Q: The target is an HTH cro/C1-type domain-containing protein from Neisseriaceae.

Target sequence: MAEGYTLRQWLDEKRGRVKFLADKLQKHYSWVSQIANGNRKAPLDTAIKISELTGNAVSVESIAKAYKNKSSLLN

Starting nanobody, numbered sequentially: QVQLVESGGGLVQAGGSLRLSCAASESISSLYAVGWFRQAPGPEREFVATIFIEDGSTYYRNSVKGRFTISRDNAKNTVYLQMNNMKPEDTAVYYCAAVKIFDGSRPRIQTYWGQGTQVTVSS

Predicted complex (target, then binder):
Amino acid sequence: MAEGYTLRQWLDEKRGRVKFLADKLQKHYSWVSQIANGNRKAPLDTAIKISELTGNAVSVESIAKAYKNKSSLLN
Amino acid sequence: QVQLVESGGGLVQAGGSLRLSCAASESISSLYAVGWFRQAPGPEREFVATIFIEDGSTYYRNSVKGRFTISRDNAKNTVYLQMNNMKPEDTAVYYCAAVKIFDGSRPRIQTYWGQGTQVTVSS
């Protein structure tokens, strides 16, 4: 976790990144934010695209962990 | 498709330096991002550094910040990883990866990987 980026961290580093992902994925801004915050599970093919759009600095595993971690806490 | 060839790997003493090169088969100005990743025995491939081609912004894993520098030479279609103050834990196969975005009515995103170059840091 400390060695790599989360999607939330990557989005927060530069203005316009939520809009950029939303546009490239053809999704609403809120969908992107929900994935980053762990409130929505990204399908595998979409998680791969998100990872690639971050230059692969954010791994698919990191994206999936946000949802798993949030789900674990709510249970 | 984009072909990537890594070079510059080898054996280096702890504290030493190496520079890796990643030569691309097409102009790097057509790429969205180029990065370096590494795989040590056992663990999964891990992110090392990425440069975004349009604006030149760079990102590093925390453990290499201040020691490694990613850069590019557009004229040579090459991306570099300068590795200074190397440590035994930097020992790995290093892979170059490029992301290309195909914009159009059906946008596509594709990552291309090189074959890797071995880096070994002796103590």

A: The structures here are modeled, so every effect on binding is a prediction, not a measurement.

Q: What comes of Y to H at position 32 in CDR1, with I to V at position 109 in CDR3?

A: A large predicted gain, so both swaps enter the running best. Like the tyrosine, H32 lies against target F20 and L53 and hydrogen-bonds to the L53 backbone, while V109 keeps the isoleucine's contacts with target K49, E52 and L53. The smaller side chains may let the loops settle closer, since binder V99 now reaches target G55, and binder I101 reaches F20 and K24.

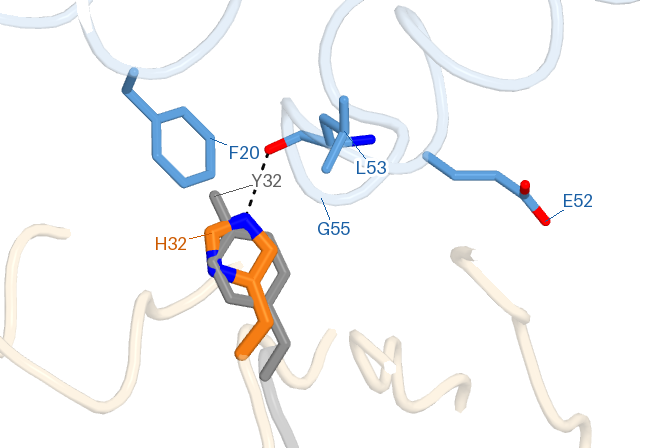
Y to H at position 32 beside target F20, E52, L53 and G55, with the old side chain gray, the new orange and the target blue. In every panel, a dashed line is a polar contact in that particular model; the text goes by what most predictions agree on, which may be fewer bonds.

Q: How about R to M at position 106 and T to D at position 111, both in CDR3?

A: The calculation strongly disfavors them, and yields no reliable complex. In the running best, R106 only grazes target Q26, but T111 hydrogen-bonds to target E52 and N56. An aspartate there could repel E52.

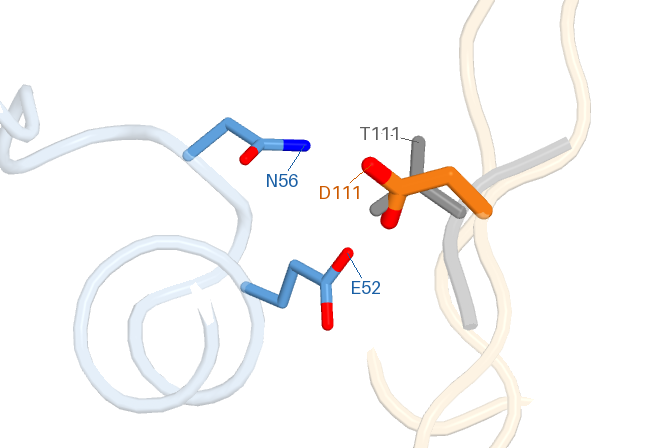
T to D at position 111, with target E52 and N56.

Q: In CDR2, what about T to Y at position 50 and Y to F at position 59?

A: A large predicted loss, with the binding arrangement left uncertain. T50 hydrogen-bonds to the backbone of target G55, where a ring may not fit. Y59 rests on target Y5, W10, E13 and R17, and phenylalanine lacks the hydroxyl for its hydrogen bond to R17.

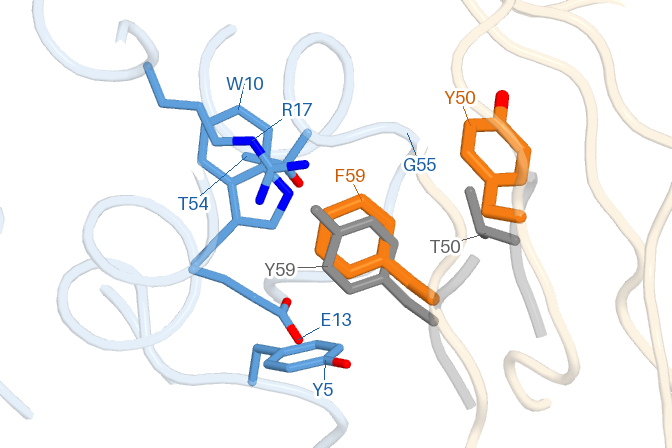
The swaps at 50 and 59, with target Y5, W10, E13, R17, T54 and G55.

Q: And P to E at position 107 in CDR3, with T to V at position 111?

A: They are expected to hurt badly, and no dependable structure emerges. P107 sits against target K24 and Q26, its backbone bonded to K49, and may hold the loop in shape. Valine matches threonine's size but cannot make side-chain hydrogen bonds.

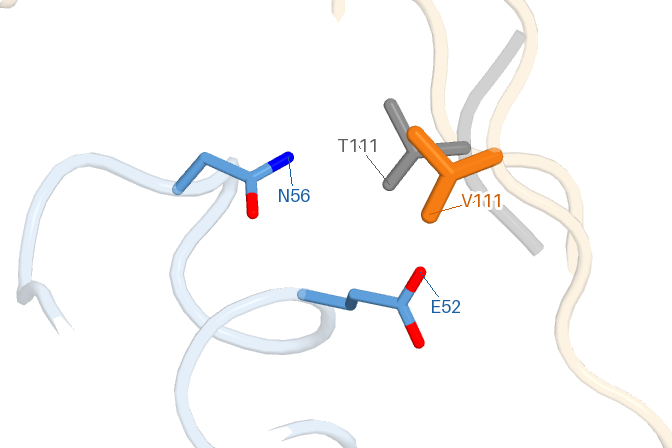
T to V at position 111, overlaid on the earlier pose near target E52 and N56.

Q: What follows from A to R at position 33 in CDR1 and S to G at position 105 in CDR3?

A: A much poorer predicted binder, with no trustworthy placement. A33 just brushes target G55, so arginine may lack room. S105 bonds to target Q26 through its backbone, which glycine could make too flexible.

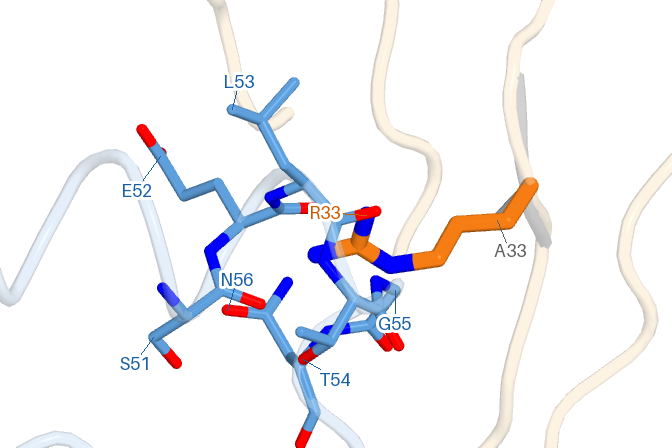
A to R at position 33, overlaid on the earlier pose beside target S51 through N56.

Q: Suppose the swaps are T to L at position 50 and F to W at position 52, also in CDR2?

A: They are predicted to diminish binding sharply, leaving the complex unresolved. Leucine gives up the hydroxyl that T50 offers target G55. F52 nestles against target W10 and T54, where a larger ring may be crowded.

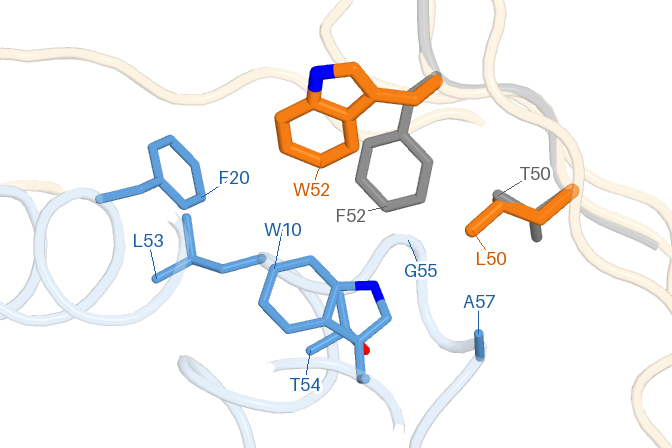
The swaps at 50 and 52, overlaid on the earlier pose with target W10, F20, L53, T54, G55 and A57.

Q: What about D to N at position 55 in CDR2, with P to Y at position 107?

A: A large predicted loss. Neutral N55 forfeits the salt bridge to target K14. Y107 keeps the backbone bond to target K49 but loses proline's packing on K24 and Q26. Nearby, binder D103, S105 and V109 lose their links to target K24, Q26 and K49, respectively, suggesting that CDR3 shifts.

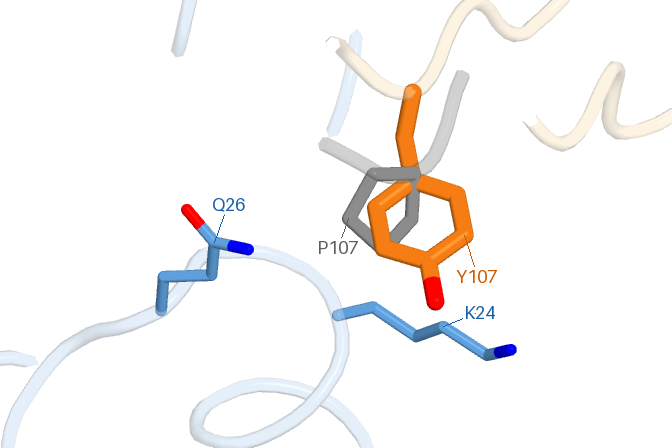
P to Y at position 107, with target K24 and Q26.

Q: How do Y to D at position 59 and T to R at position 111 fare?

A: The calculation heavily disfavors them. D59 forms salt bridges with target K14 and R17 and a hydrogen bond to W10, but much of the ring's packing goes, as does binder D55's bridge to K14. R111 still bonds to target N56, though no longer to E52. The new charge pairs apparently cannot replace what is lost.

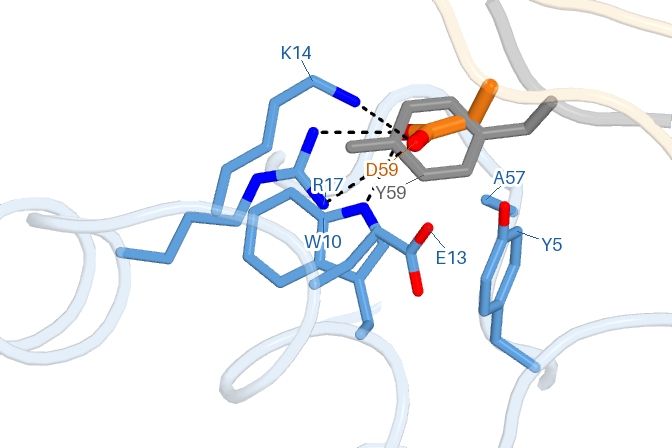
Y to D at position 59, with target Y5, W10, E13, K14, R17 and A57.

Q: And Y to W at position 59, with V to K at position 109?

A: Both together are expected to hurt greatly, and the fit becomes uncertain. Tryptophan stays aromatic but lacks the hydroxyl for target R17. Lysine puts a positive charge where valine lies against target K49, E52 and L53, possibly repelling K49.

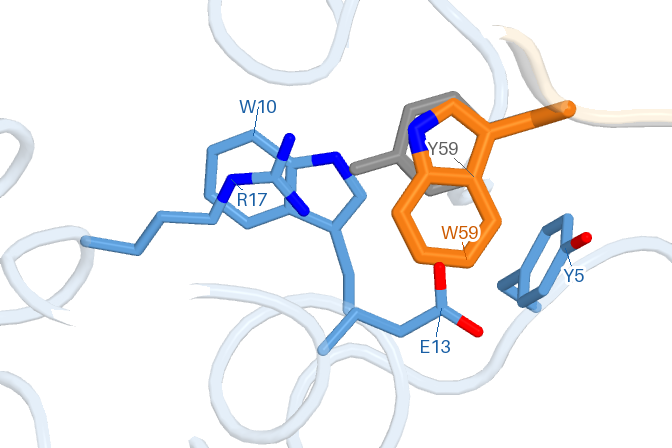
Y to W at position 59, overlaid on the earlier pose with target Y5, W10, E13 and R17.

Q: What of T to M at position 50 and T to I at position 111?

A: This is a far poorer predicted binder, with no convincing docked structure. Both swaps replace a small hydrogen-bonding side chain with a larger nonpolar one, which could leave target G55, E52 and N56 short of polar partners.

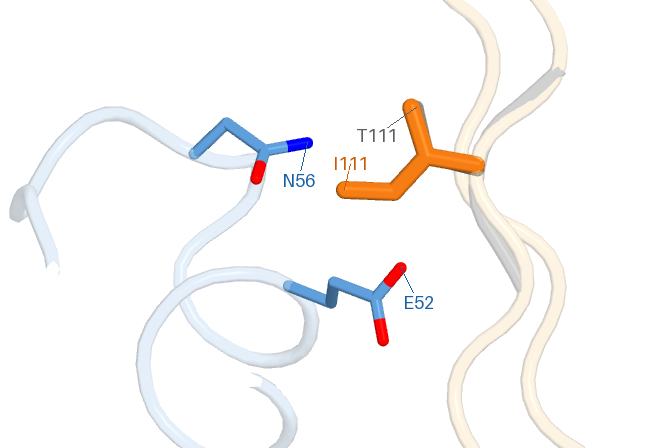
T to I at position 111, overlaid on the earlier pose near target E52 and N56.

Q: Take H to W at position 32, with V to L at position 99 in CDR3.

A: The predicted loss is large, and the model cannot place the binder reliably. Tryptophan may overfill histidine's spot by target F20 and L53. Leucine branches farther from the backbone than valine and may sit awkwardly against target E52 and G55.

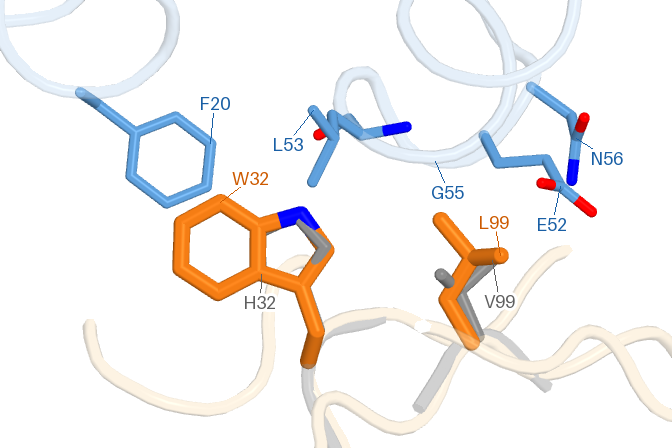
The swaps at 32 and 99, overlaid on the earlier pose with target F20, E52, L53, G55 and N56.

Q: What happens with D to Q at position 55 and R to Y at position 106?

A: They are predicted to diminish binding greatly. Like asparagine, glutamine makes no lasting contact in place of the salt bridge to target K14, suggesting the charge matters. Y106 only skims target Q26, as arginine does. Binder I101 also slips off target F20, and V109 off K49.

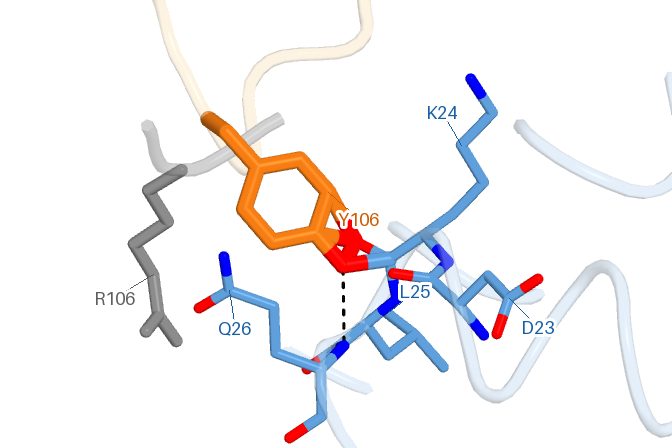
R to Y at position 106, with target D23, K24, L25 and Q26.

Q: Within CDR3, what about D to E at position 103 and R to K at position 108?

A: A predicted gain, and both join the running best. E103 keeps the salt bridge to target K24, perhaps more comfortably with its longer reach. Neither residue at 108 holds a steady contact, and binder I101 loses its packing on K24, so the contacts do not readily explain the gain.

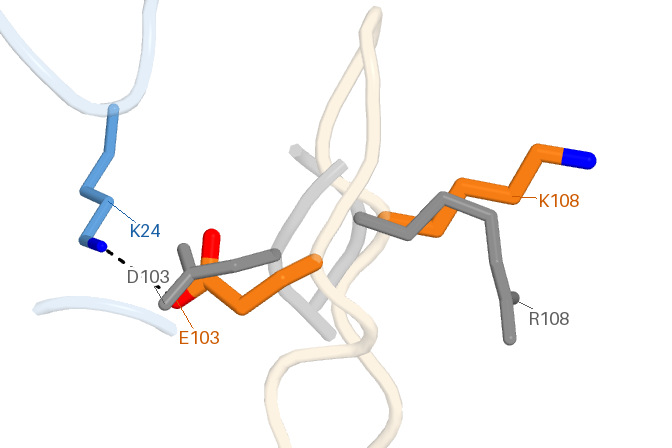
The swaps at 103 and 108, with target K24.

Q: And F to Y at position 52, with Y to V at position 59?

A: These are strongly disfavored by the calculation, which finds no credible arrangement. Y52 adds a hydroxyl where phenylalanine meets target W10 and T54, perhaps without room for it. V59 has neither the ring that covers target Y5, W10 and E13 nor the hydroxyl for R17.

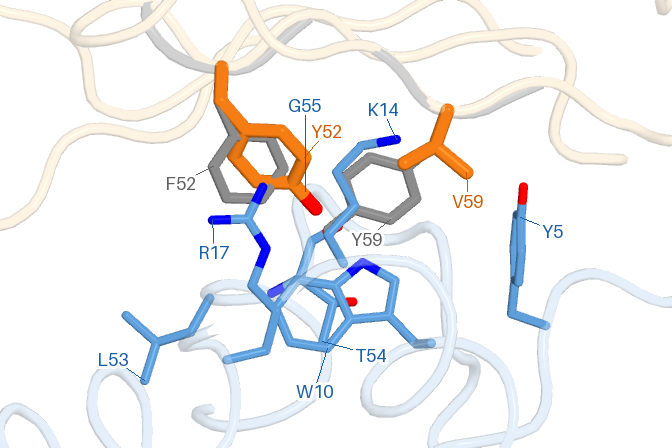
The swaps at 52 and 59, overlaid on the earlier pose with target Y5, W10, K14, R17, L53, T54 and G55.

Q: How about V to W at position 109 and T to Y at position 111?

A: A large predicted loss, without a dependable complex. Both originals are compact and lie against the target helix carrying E52, so bulky rings could push CDR3 away.

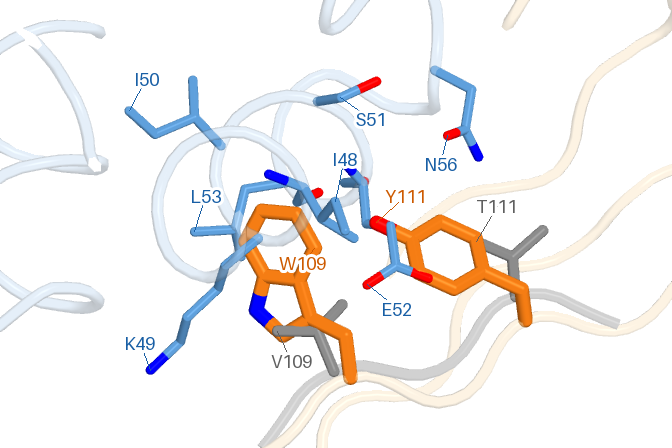
The swaps at 109 and 111, overlaid on the earlier pose with target I48 through L53 and N56.

Q: What about A to V at position 33, with T to W at position 58 in CDR2?

A: They are expected to hurt. V33 presses more fully on target G55, but binder T50 loses its hydrogen bond there, possibly through crowding. Neither threonine nor tryptophan at 58 steadily touches the target.

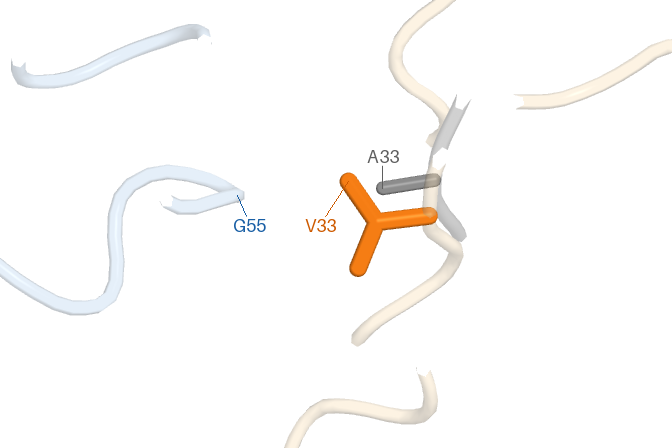
A to V at position 33, with target G55.

Q: And S to I at position 57 in CDR2, with V to I at position 99?

A: They are predicted to boost binding, and both are kept. I57, like serine, only grazes target K14 and R17. I99 keeps valine's branching near the backbone and covers target G55 as well as E52, whereas V99 in the running best now meets only E52. Binder Y59 gains a hydrogen bond to target E13 and packing on A57, and framework F47 trades target Y5 for N56. T111 loses its backbone bond to E52 and its bond to N56. Fuller packing may outweigh that, though neither swap is isolated.

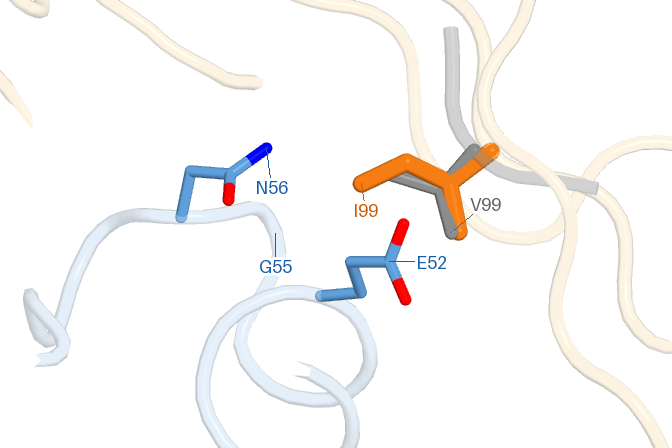
V to I at position 99, with target E52, G55 and N56.

Q: Which design is best overall?

A: That variant, a far better predicted binder than the start, with a confidently modeled interface. It carries H32, I57, I99, E103, K108 and V109.

Its sequence: QVQLVESGGGLVQAGGSLRLSCAASESISSLHAVGWFRQAPGPEREFVATIFIEDGITYYRNSVKGRFTISRDNAKNTVYLQMNNMKPEDTAVYYCAAIKIFEGSRPKVQTYWGQGTQVTVSS

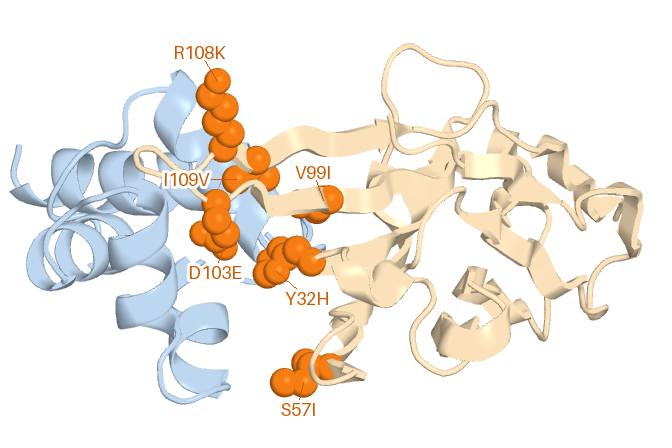
The whole final complex, with the target pale blue, the binder pale orange and changed side chains as orange spheres.

Q: What does this target want from a binder?

A: The predictions favor a close fit along target E52 through N56: histidine at binder position 32, branched nonpolar residues at 99, 101 and 109, and small hydrogen-bonding threonines at 50 and 111. They favor binder F52 against target W10, and Y59 with both its ring and its hydroxyl for target E13 and R17. Acidic residues at 55 and 103 pair with target K14 and K24, while P107 appears to steady CDR3.

The calculations argue against extra bulk at 32, 33, 50, 52, 109 and 111, against neutralizing 55, and against replacing Y59 or P107. Because the swaps come in pairs, each single-position preference remains an inference.